# Substitutions in a nanobody designed against cgi121

The target was the EKC/KEOPS complex subunit cgi121 of Schizosaccharomyces pombe.

Target sequence: MILPLFPETQVHVFVYENVSNCAAIHEQLISQNPIYDYAFLDAATILYKKQVYSAIIRALEDRRDEQMKTKTIHSEVILSLSPKTEISSAFRQFSMTKKSKNIVVVKIDSKLTEEEEFERLDKLVEGNRVEFSDEELQKLIDFKVLKKNYKLDPSTLENPLASILSSIALRGYS

Starting nanobody (VHH), numbered sequentially: QVQLVESGGGLVQAGGSLRLSCAASGRTFSSYVMAWFRRAPGKEREFVAAISWRGGSTFYTDSVKGRFTISRDHAKNTVSLQMNSLRPEDTAVYYCAAEPGYSLFDTASEYDYWGQGTRVTVSA

Modelled complex:
């Protein structure tokens, strides 16, 4: 997918359910294995496509403006999902863990088609690919986690999109 | 919830300038992408300019780059379009639009809120 504001940056987003090897992937991320250069998110924290794309756009804006707080664009996406600026909190709240079951995987600066990138990723992830759609994400979300991460009250849980996107856009105003 | 009201349209000679303003009444307006679209007689609505959250990023259709400037004032809950070096082909009804978050700036279907429009006529 090409974002209009970043026309030279190709982005791919994949969703996997029932992933059996998150612990192995986590070990590779800690080891900084370059084959695993993706943002691995816990799908329990992601309700909307727009949530992911807004974090990507904020990360790319911060890179363009030399305002990145983390070392890689993929780690910056993880930070950008958070309403807070603390890096360690963002990773604890949004990153895939050894115990994750469903994941969202983001590739920024891809030189591959979606199908080619999928072929590479599918060798790394032992799980079932599902469509990156609001319909599929709603099946994988944990609303207790979402409420905690974005401090949603009962009145916003029915349609939390604008509140979540405001948190991503206004990070630092909590 | 969000209400958008455009102003500043009118008749101007080619080469002239106009400043359009859009007043918004949403409490979370600073987290919205704001845009201007236009519709010329007999044509479909087309994208003109957009500004991301907090004014960090702007995007323009090619025909207005260098002539038009989009800006926003978070304290006044307004977005503006400064239009310089106007041409007869800029004649259109100009619409203010808003969406929370996601930045496909040039896609009208992504915008949830629309103003009623303000008319700009550029005479030769």
């Amino acid at each position: 997918m090409i974002l209009p504001l970043f026309p030279e940056t190709q982005v791919h987003v994949f969703v996997y359910e029932n992933v059996s090897n998150c612990a192995a992937i986590h070990e590779q991320l800690i080891s900084q294995n370059p084959i695993y250069d993706y943002a691995f998110l816990d799908a329990a924290t992601i309700l909307y496509k727009k949530q992911v794309y807004s974090a990507i756009i904020r990360a790319l804006e911060d890179r363009r403006d030399e305002q990145m707080k983390t070392k890689t664009i993929h780690s910056e996406v993880i930070l950008s999902l958070s309403p807070k600026t603390e890096i360690s909190s963002a990773f604890r709240q949004f990153s895939m863990t050894k115990k994750s079951k469903n994941i969202v995987v983001v590739k920024i600066d891809s030189k591959l088609t979606e199908e080619e990138e999928f072929e590479r990723l599918d060798k790394l992830v032992e799980g079932n690919r599902v469509e990156f759609s609001d319909e599929e994400l709603q099946k994988l979300i944990d609303f207790k986690v979402l409420k905690k991460n974005y401090k949603l009250d009962p009145s916003t849980l029915e349609n939390p999109l604008a509140s979540i996107l405001s948190s991503i856009a206004l990070r630092g105003y909590s | 919830q969000v209400q958008l009201v455009e102003s500043g349209g009118g008749l101007v000679q080619a080469g002239g300038s106009l400043r359009l303003s859009c007043a918004a009444s949403g409490r979370t307006f600073s987290s919205y992408v704001m845009a201007w679209f236009r519709r010329a007689p007999g044509k479909e609505r087309e994208f003109v300019a957009a500004i991301s959250w907090r004014g960090g990023s702007t995007f323009y259709t090619d025909s207005v780059k260098g002539r038009f400037t989009i800006s926003r004032d978070h304290a006044k809950n307004t977005v503006s379009l400064q239009m310089n070096s106007l041409r007869p082909e800029d004649t259109a009804v100009y619409y203010c639009a808003a969406e929370p978050g996601y930045s496909l700036f040039d896609t009208a279907s992504e915008y949830d809120y629309w103003g009623q429009g303000t008319r700009v006529t550029v005479s030769a």

All structures and changes in binding were computational predictions, not measurements.

## Trial 1: Val33Gly

Val33Gly altered CDR1 of the starting binder, whose position on the target was too uncertain to assign contacts. The substitution was predicted to be neutral and was not kept. Gly33 made no consistent contact with the target.

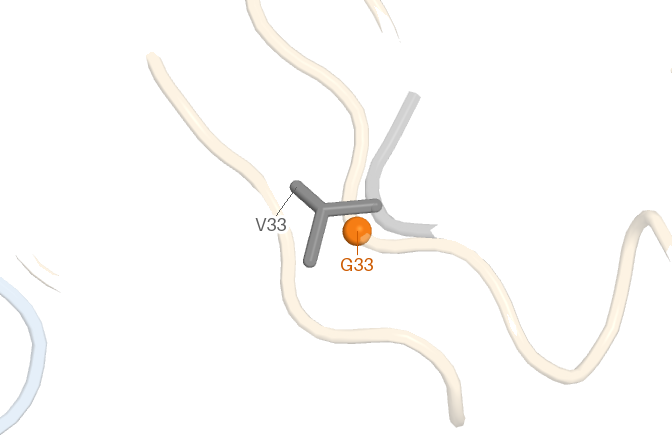
Val33Gly, with the old side chain gray and the new orange; target residues, blue elsewhere, are too distant to draw. These views use one predicted model apiece and draw its polar contacts as dashes; the discussion ignores those that don't recur across predictions.

## Trial 2: Tyr32Leu + Val33Ala

Two adjacent CDR1 residues, neither with assignable contacts, were made smaller. Predicted affinity was about the same, so the starting design remained the parent sequence. The variant also lacked a reliable placement, leaving no contacts to interpret.

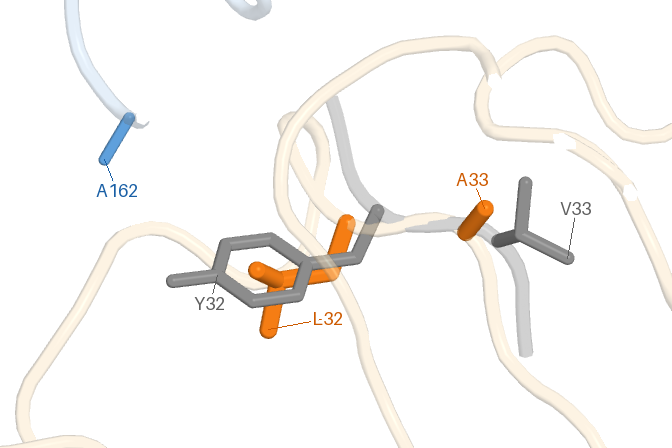
Tyr32Leu + Val33Ala, shown with target Ala162.

## Trial 3: Ser30Lys + Gly56Ser + Asp106Asn

One residue changed in each CDR, again with no defined prior contacts. The modelled interface improved, and this variant became the parent sequence.

The binder now had a defined position. Its Lys30 rested against target Leu170, its Ser56 backbone hydrogen-bonded to target Arg64, and its Asn106 lay against target Pro4. Lysine's long aliphatic stem may cover leucine better than serine can, but no substitution could be credited separately.

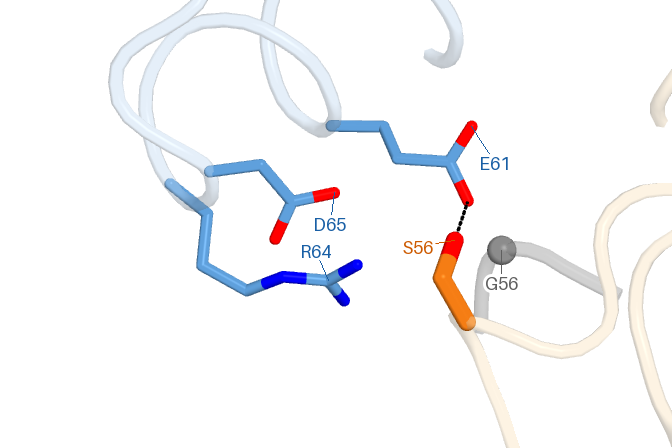
Gly56Ser, shown with target Glu61, Arg64 and Asp65.

## Trial 4: Ser57Ala + Leu104Ile

CDR2 Ser57 had touched target Leu5 and hydrogen-bonded to target Glu61 and Arg64, while CDR3 Leu104 had contacted target Met1 and Leu3. The pair was predicted to be tolerated, without benefit, and was dropped.

Ala57 met target Leu5 and Phe6, and Ile104 met target Met1 and Tyr53. Binder Trp53 and Arg54 also gained contacts, possibly offsetting the loss of the serine's hydrogen bonds and of a salt bridge between binder Glu110 and target Lys50.

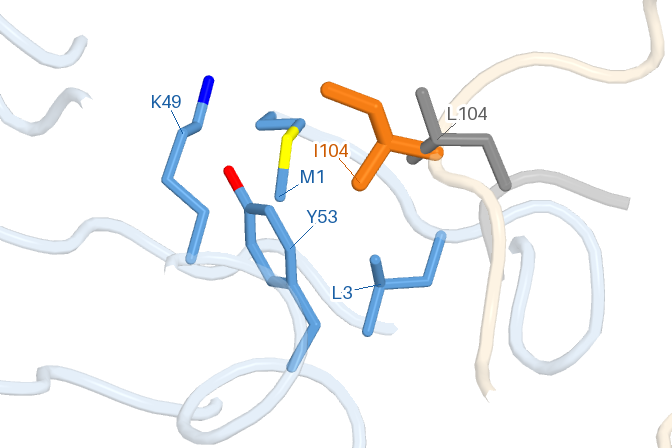
Leu104Ile with target Met1, Leu3, Lys49 and Tyr53, the old binder superimposed on the new pose.

## Trial 5: Ser103Ala + Leu104Ile

In CDR3, Ser103 had grazed target Ile57, and Leu104 had rested on target Met1 and Leu3. Predicted affinity hardly moved, and the parent sequence stayed.

Ala103 settled against target Ile57 and Ile104 against target Leu5. In CDR2, however, Arg54 lost its salt bridge to target Asp62, and Ser56 its backbone bond to target Arg64. Gains in one loop may have cancelled losses in the other.

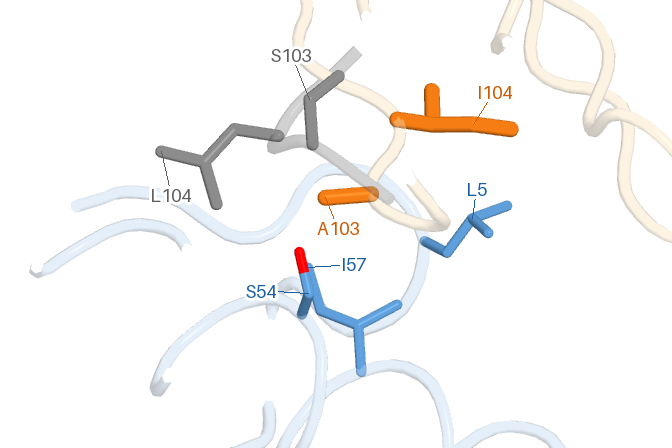
Ser103Ala + Leu104Ile with target Leu5, Ser54 and Ile57, the old binder superimposed on the new pose.

## Trial 6: Lys30Val + Arg54Met

CDR1 Lys30 had contacted target Leu170. CDR2 Arg54, although near the like charge of target Arg58, had formed a salt bridge with target Asp62 and both packed against and hydrogen-bonded to target Tyr173. The substitutions were predicted to be deleterious and were discarded.

The binder shifted. Val30 still reached target Leu170 and Met54 still touched target Tyr173, but the arginine's polar bonds disappeared, as did the backbone bond to target Arg64. Losing a positive charge beside acidic target residues was a plausible cause, though not an isolated one.

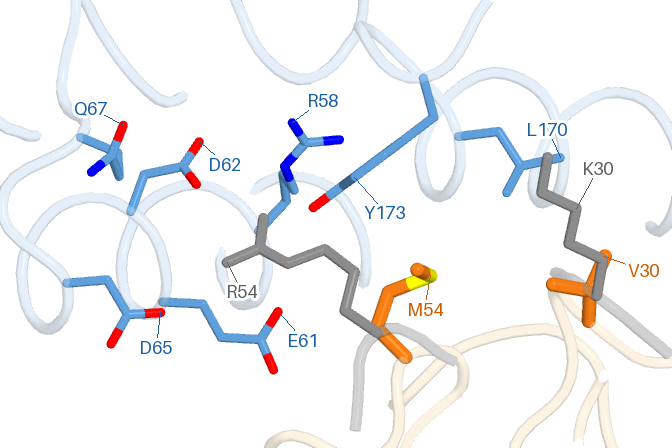
Lys30Val + Arg54Met, with target residues including Arg58, Asp62, Leu170 and Tyr173.

## Trial 7: Lys30Ser + Val33Ala + Asn106Asp

In CDR1, Lys30 had lain against target Leu170 and Val33 had lacked a stable partner; CDR3 Asn106 had touched target Pro4. Predicted affinity was lower, and the parent sequence was retained.

The binder could no longer be placed reliably. Two substitutions from trial 3 had been reversed, suggesting that Lys30, Asn106 or both helped to position it, although Val33Ala could also have contributed.

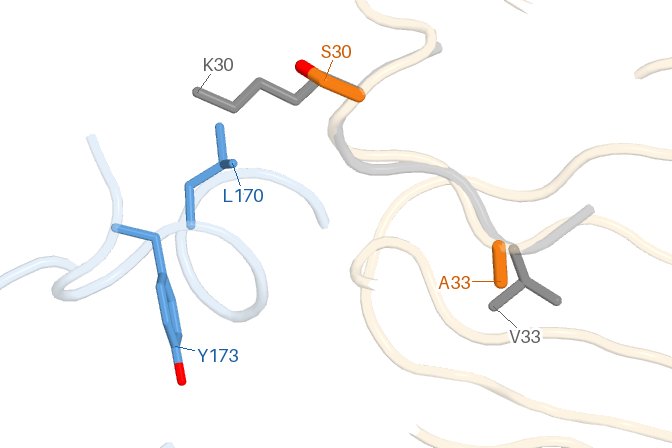
Lys30Ser + Val33Ala, shown with target Leu170 and Tyr173.

## Trial 8: Ser31Gly

CDR1 Ser31 had hydrogen-bonded to target Ser166 and packed against both it and target Leu170. Removing the side chain was predicted to be slightly beneficial, giving a new parent sequence.

Gly31 only brushed target Ser166, Ala169 and Leu170, and binder Trp53 lost its packing against target Ala169. These contacts did not explain the small gain.

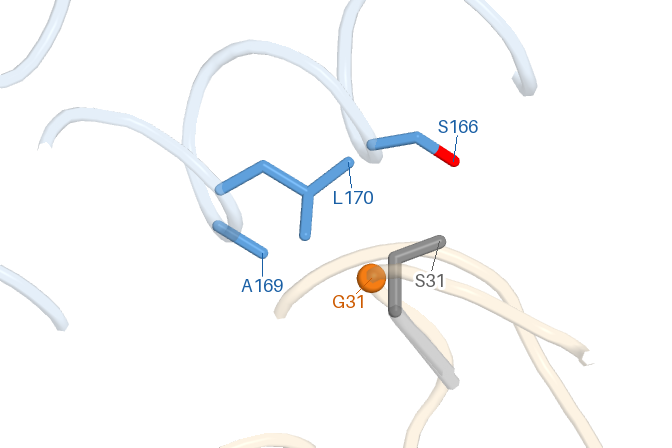
Ser31Gly, shown with target Ser166, Ala169 and Leu170.

## Trial 9: Ser57Asp + Tyr102Phe + Leu104Phe

CDR2 Ser57 had touched target Leu5 and hydrogen-bonded to target Glu61 and Arg64. In CDR3, Tyr102 had nestled among target Ser54, Ile57, Arg58, Glu61 and Ala169, hydrogen-bonding to the glutamate, while Leu104 had only skimmed target Pro4. The modelled interface deteriorated, and the variant was set aside.

Asp57 formed a salt bridge with target Arg64 but sat near the negative target Glu61. Phe102 contacted target Leu5 and Ile57 with no hydrogen bond, and Phe104 spread over target Met1, Leu3, Pro4 and Tyr53. Binder Arg54 lost its bridge to target Asp62. Repulsion and lost bonds around target Glu61 probably outweighed the added packing.

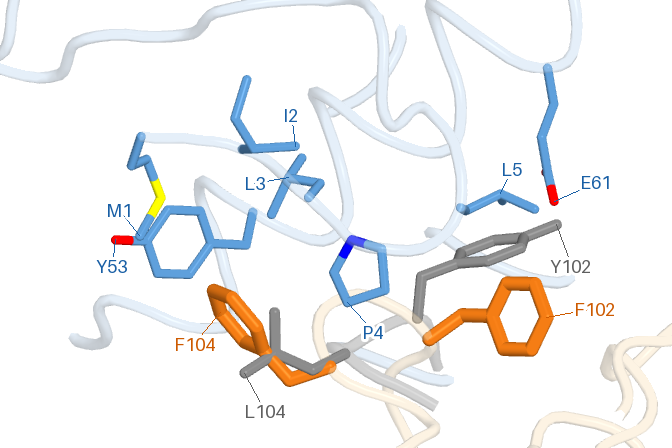
Tyr102Phe + Leu104Phe, with target residues including Met1, Pro4, Leu5, Tyr53 and Glu61.

## Trial 10: Lys30Phe + Trp53Leu + Phe59Met + Pro100Val + Gly101His

CDR1 Lys30 and CDR2 Trp53 had shared target Leu170, and CDR2 Phe59 had touched target Pro4. In CDR3, Pro100 had rested on target Ala162 and Leu165, while Gly101 had lightly contacted target Ser54, Leu165, Ser166 and Ala169. The combination was predicted to be damaging and was not adopted.

The binder moved. Phe30 kept target Leu170, Leu53 switched to target Leu165 and Ala169, and Met59 had no stable partner. Val100 and His101 engaged target Lys50, but binder Arg54 left target Tyr173 and binder Tyr102 left target Ile57. Histidine may not have fitted the glycine's space, although five simultaneous changes obscured the cause.

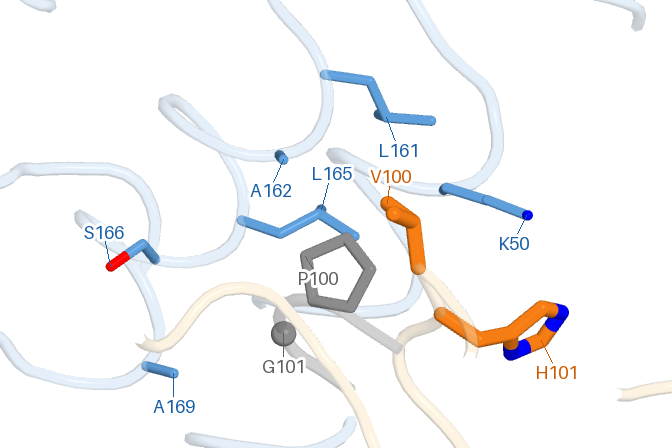
Pro100Val + Gly101His, with target residues including Lys50, Leu161, Ala162 and Leu165.

## Trial 11: Val33Ala + Ala50Val + Ser56Gly + Ser103Ala + Asn106Asp

CDR1 Val33 and CDR2 Ala50 had made no consistent target contact, and the backbone of CDR2 Ser56 had bonded to target Arg64. CDR3 Ser103 and Asn106 had grazed target Ile57 and Pro4, respectively. Predicted affinity was higher, and all five substitutions entered the parent sequence.

Gly56 kept the backbone bond, Ala103 brushed target Leu5, and the other three had no stable partners. Elsewhere, binder Ser52 gained a hydrogen bond to target Glu61, while binder Arg54 gained packing against that glutamate and a salt bridge to target Asp65. The effect was probably indirect, through better seating of CDR2.

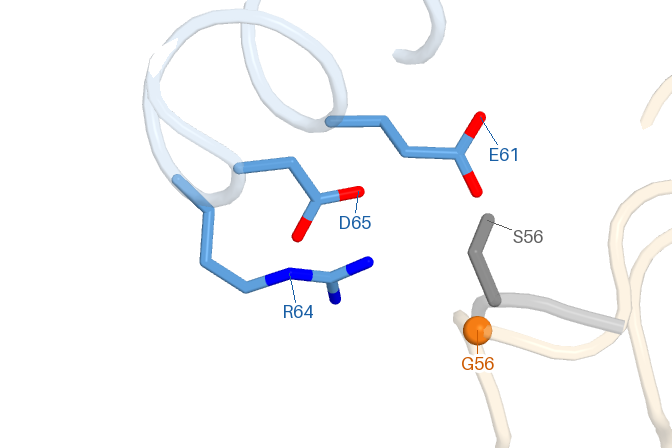
Ser56Gly, shown with target Glu61, Arg64 and Asp65.

## Trial 12: Val50Thr + Ser52Asn

Within CDR2, Val50 had lacked a regular target partner, and Ser52 had hydrogen-bonded to target Glu61. The changes were predicted to be harmless but no improvement, and were not retained.

Thr50 likewise had no partner, and Asn52 only skimmed target Glu61. The serine's hydrogen bond therefore appeared dispensable.

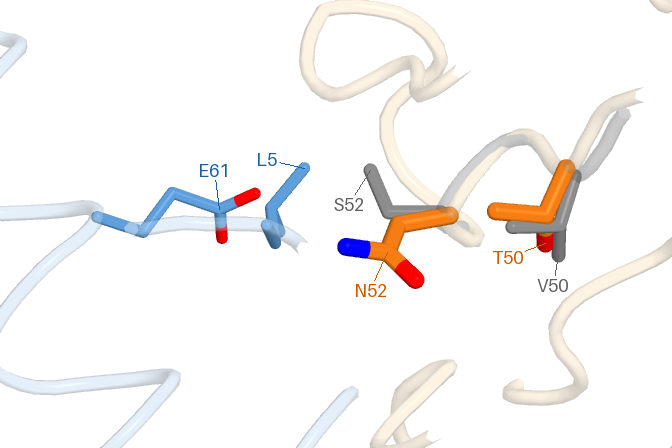
Val50Thr + Ser52Asn, shown with target Leu5 and Glu61.

## Trial 13: Gly56Ser

CDR2 Gly56 had bonded to target Arg64 through its backbone. Serine was predicted to be neutral here, so glycine stayed.

Ser56 preserved that bond and added hydrogen bonds to target Glu61 and Arg64, while binder Leu104 lost its packing against target Ile57. The extra bonds may merely have replaced bonds to water, or been offset by the lost packing.

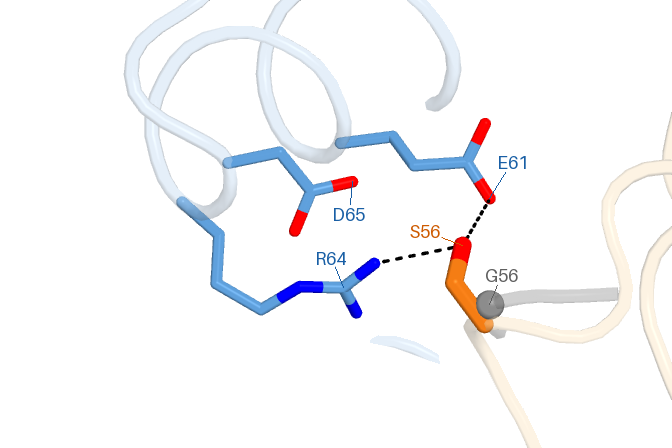
Gly56Ser, shown with target Glu61, Arg64 and Asp65.

## Trial 14: Glu99Gly + Leu104Trp

In CDR3, Glu99 had made marginal contact with target Lys50, and Leu104 had lain against target Lys50, Tyr53 and Ile57. Predicted affinity was far lower, and the variant was discarded.

Gly99 had no stable contact, whereas Trp104 covered target Pro4, Leu5, Tyr53, Ser54 and Ile57. Binder Arg54 lost its salt bridge to target Asp65 and its hold on target Tyr173. The bulky indole, or a loop loosened by glycine, may have unseated CDR2.

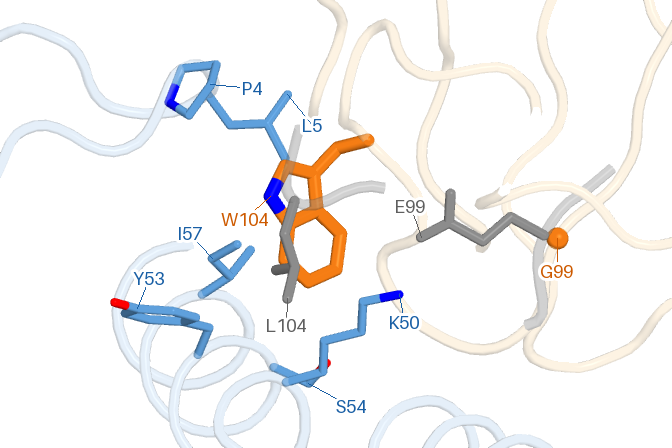
Glu99Gly + Leu104Trp, shown with target Pro4, Leu5, Lys50, Tyr53, Ser54 and Ile57.

## Final design and target preferences

The best design came from trial 11 and differed from the start by Ser30Lys + Ser31Gly + Val33Ala + Ala50Val + Ser103Ala. Its predicted affinity was far higher than the starting design's, and its interface was modelled with moderate confidence.

Final sequence: QVQLVESGGGLVQAGGSLRLSCAASGRTFKGYAMAWFRRAPGKEREFVAVISWRGGSTFYTDSVKGRFTISRDHAKNTVSLQMNSLRPEDTAVYYCAAEPGYALFDTASEYDYWGQGTRVTVSA

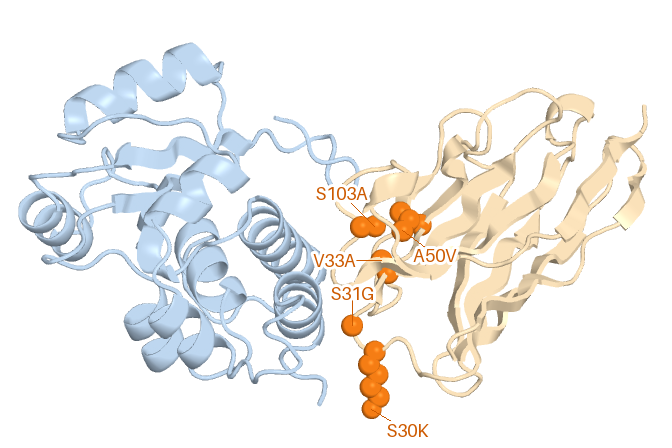
The final complex, with the target pale blue, the binder pale orange and side chains differing from the start as orange spheres.

The predictions favored positive charge and hydrogen-bond donors facing the target helix around Glu61. Binder Arg54 formed salt bridges with target Glu61, Asp62 and Asp65 and hydrogen bonds with target Gln67 and Tyr173. Binder Tyr102 supplied an aromatic ring for packing and a bond to target Glu61. Glycine or serine served at binder position 56, while the serines at 52 and 57 appeared replaceable.

Around this polar center, the models favored nonpolar contact: binder Lys30 and Trp53 on target Leu170, binder Pro100 on target Ala162 and Leu165, and binder Phe59 and Phe105 on target Pro4 and Met1, respectively. Leucine or isoleucine suited binder position 104, and binder Glu110 paired with target Lys50.

The predictions argued against removing binder Lys30 or Arg54, placing an acid near target Glu61, or adding bulky rings at binder positions 101 and 104, although each was tested only alongside other changes. Extra packing brought no predicted gain in any variant where binder Arg54 lost a salt bridge.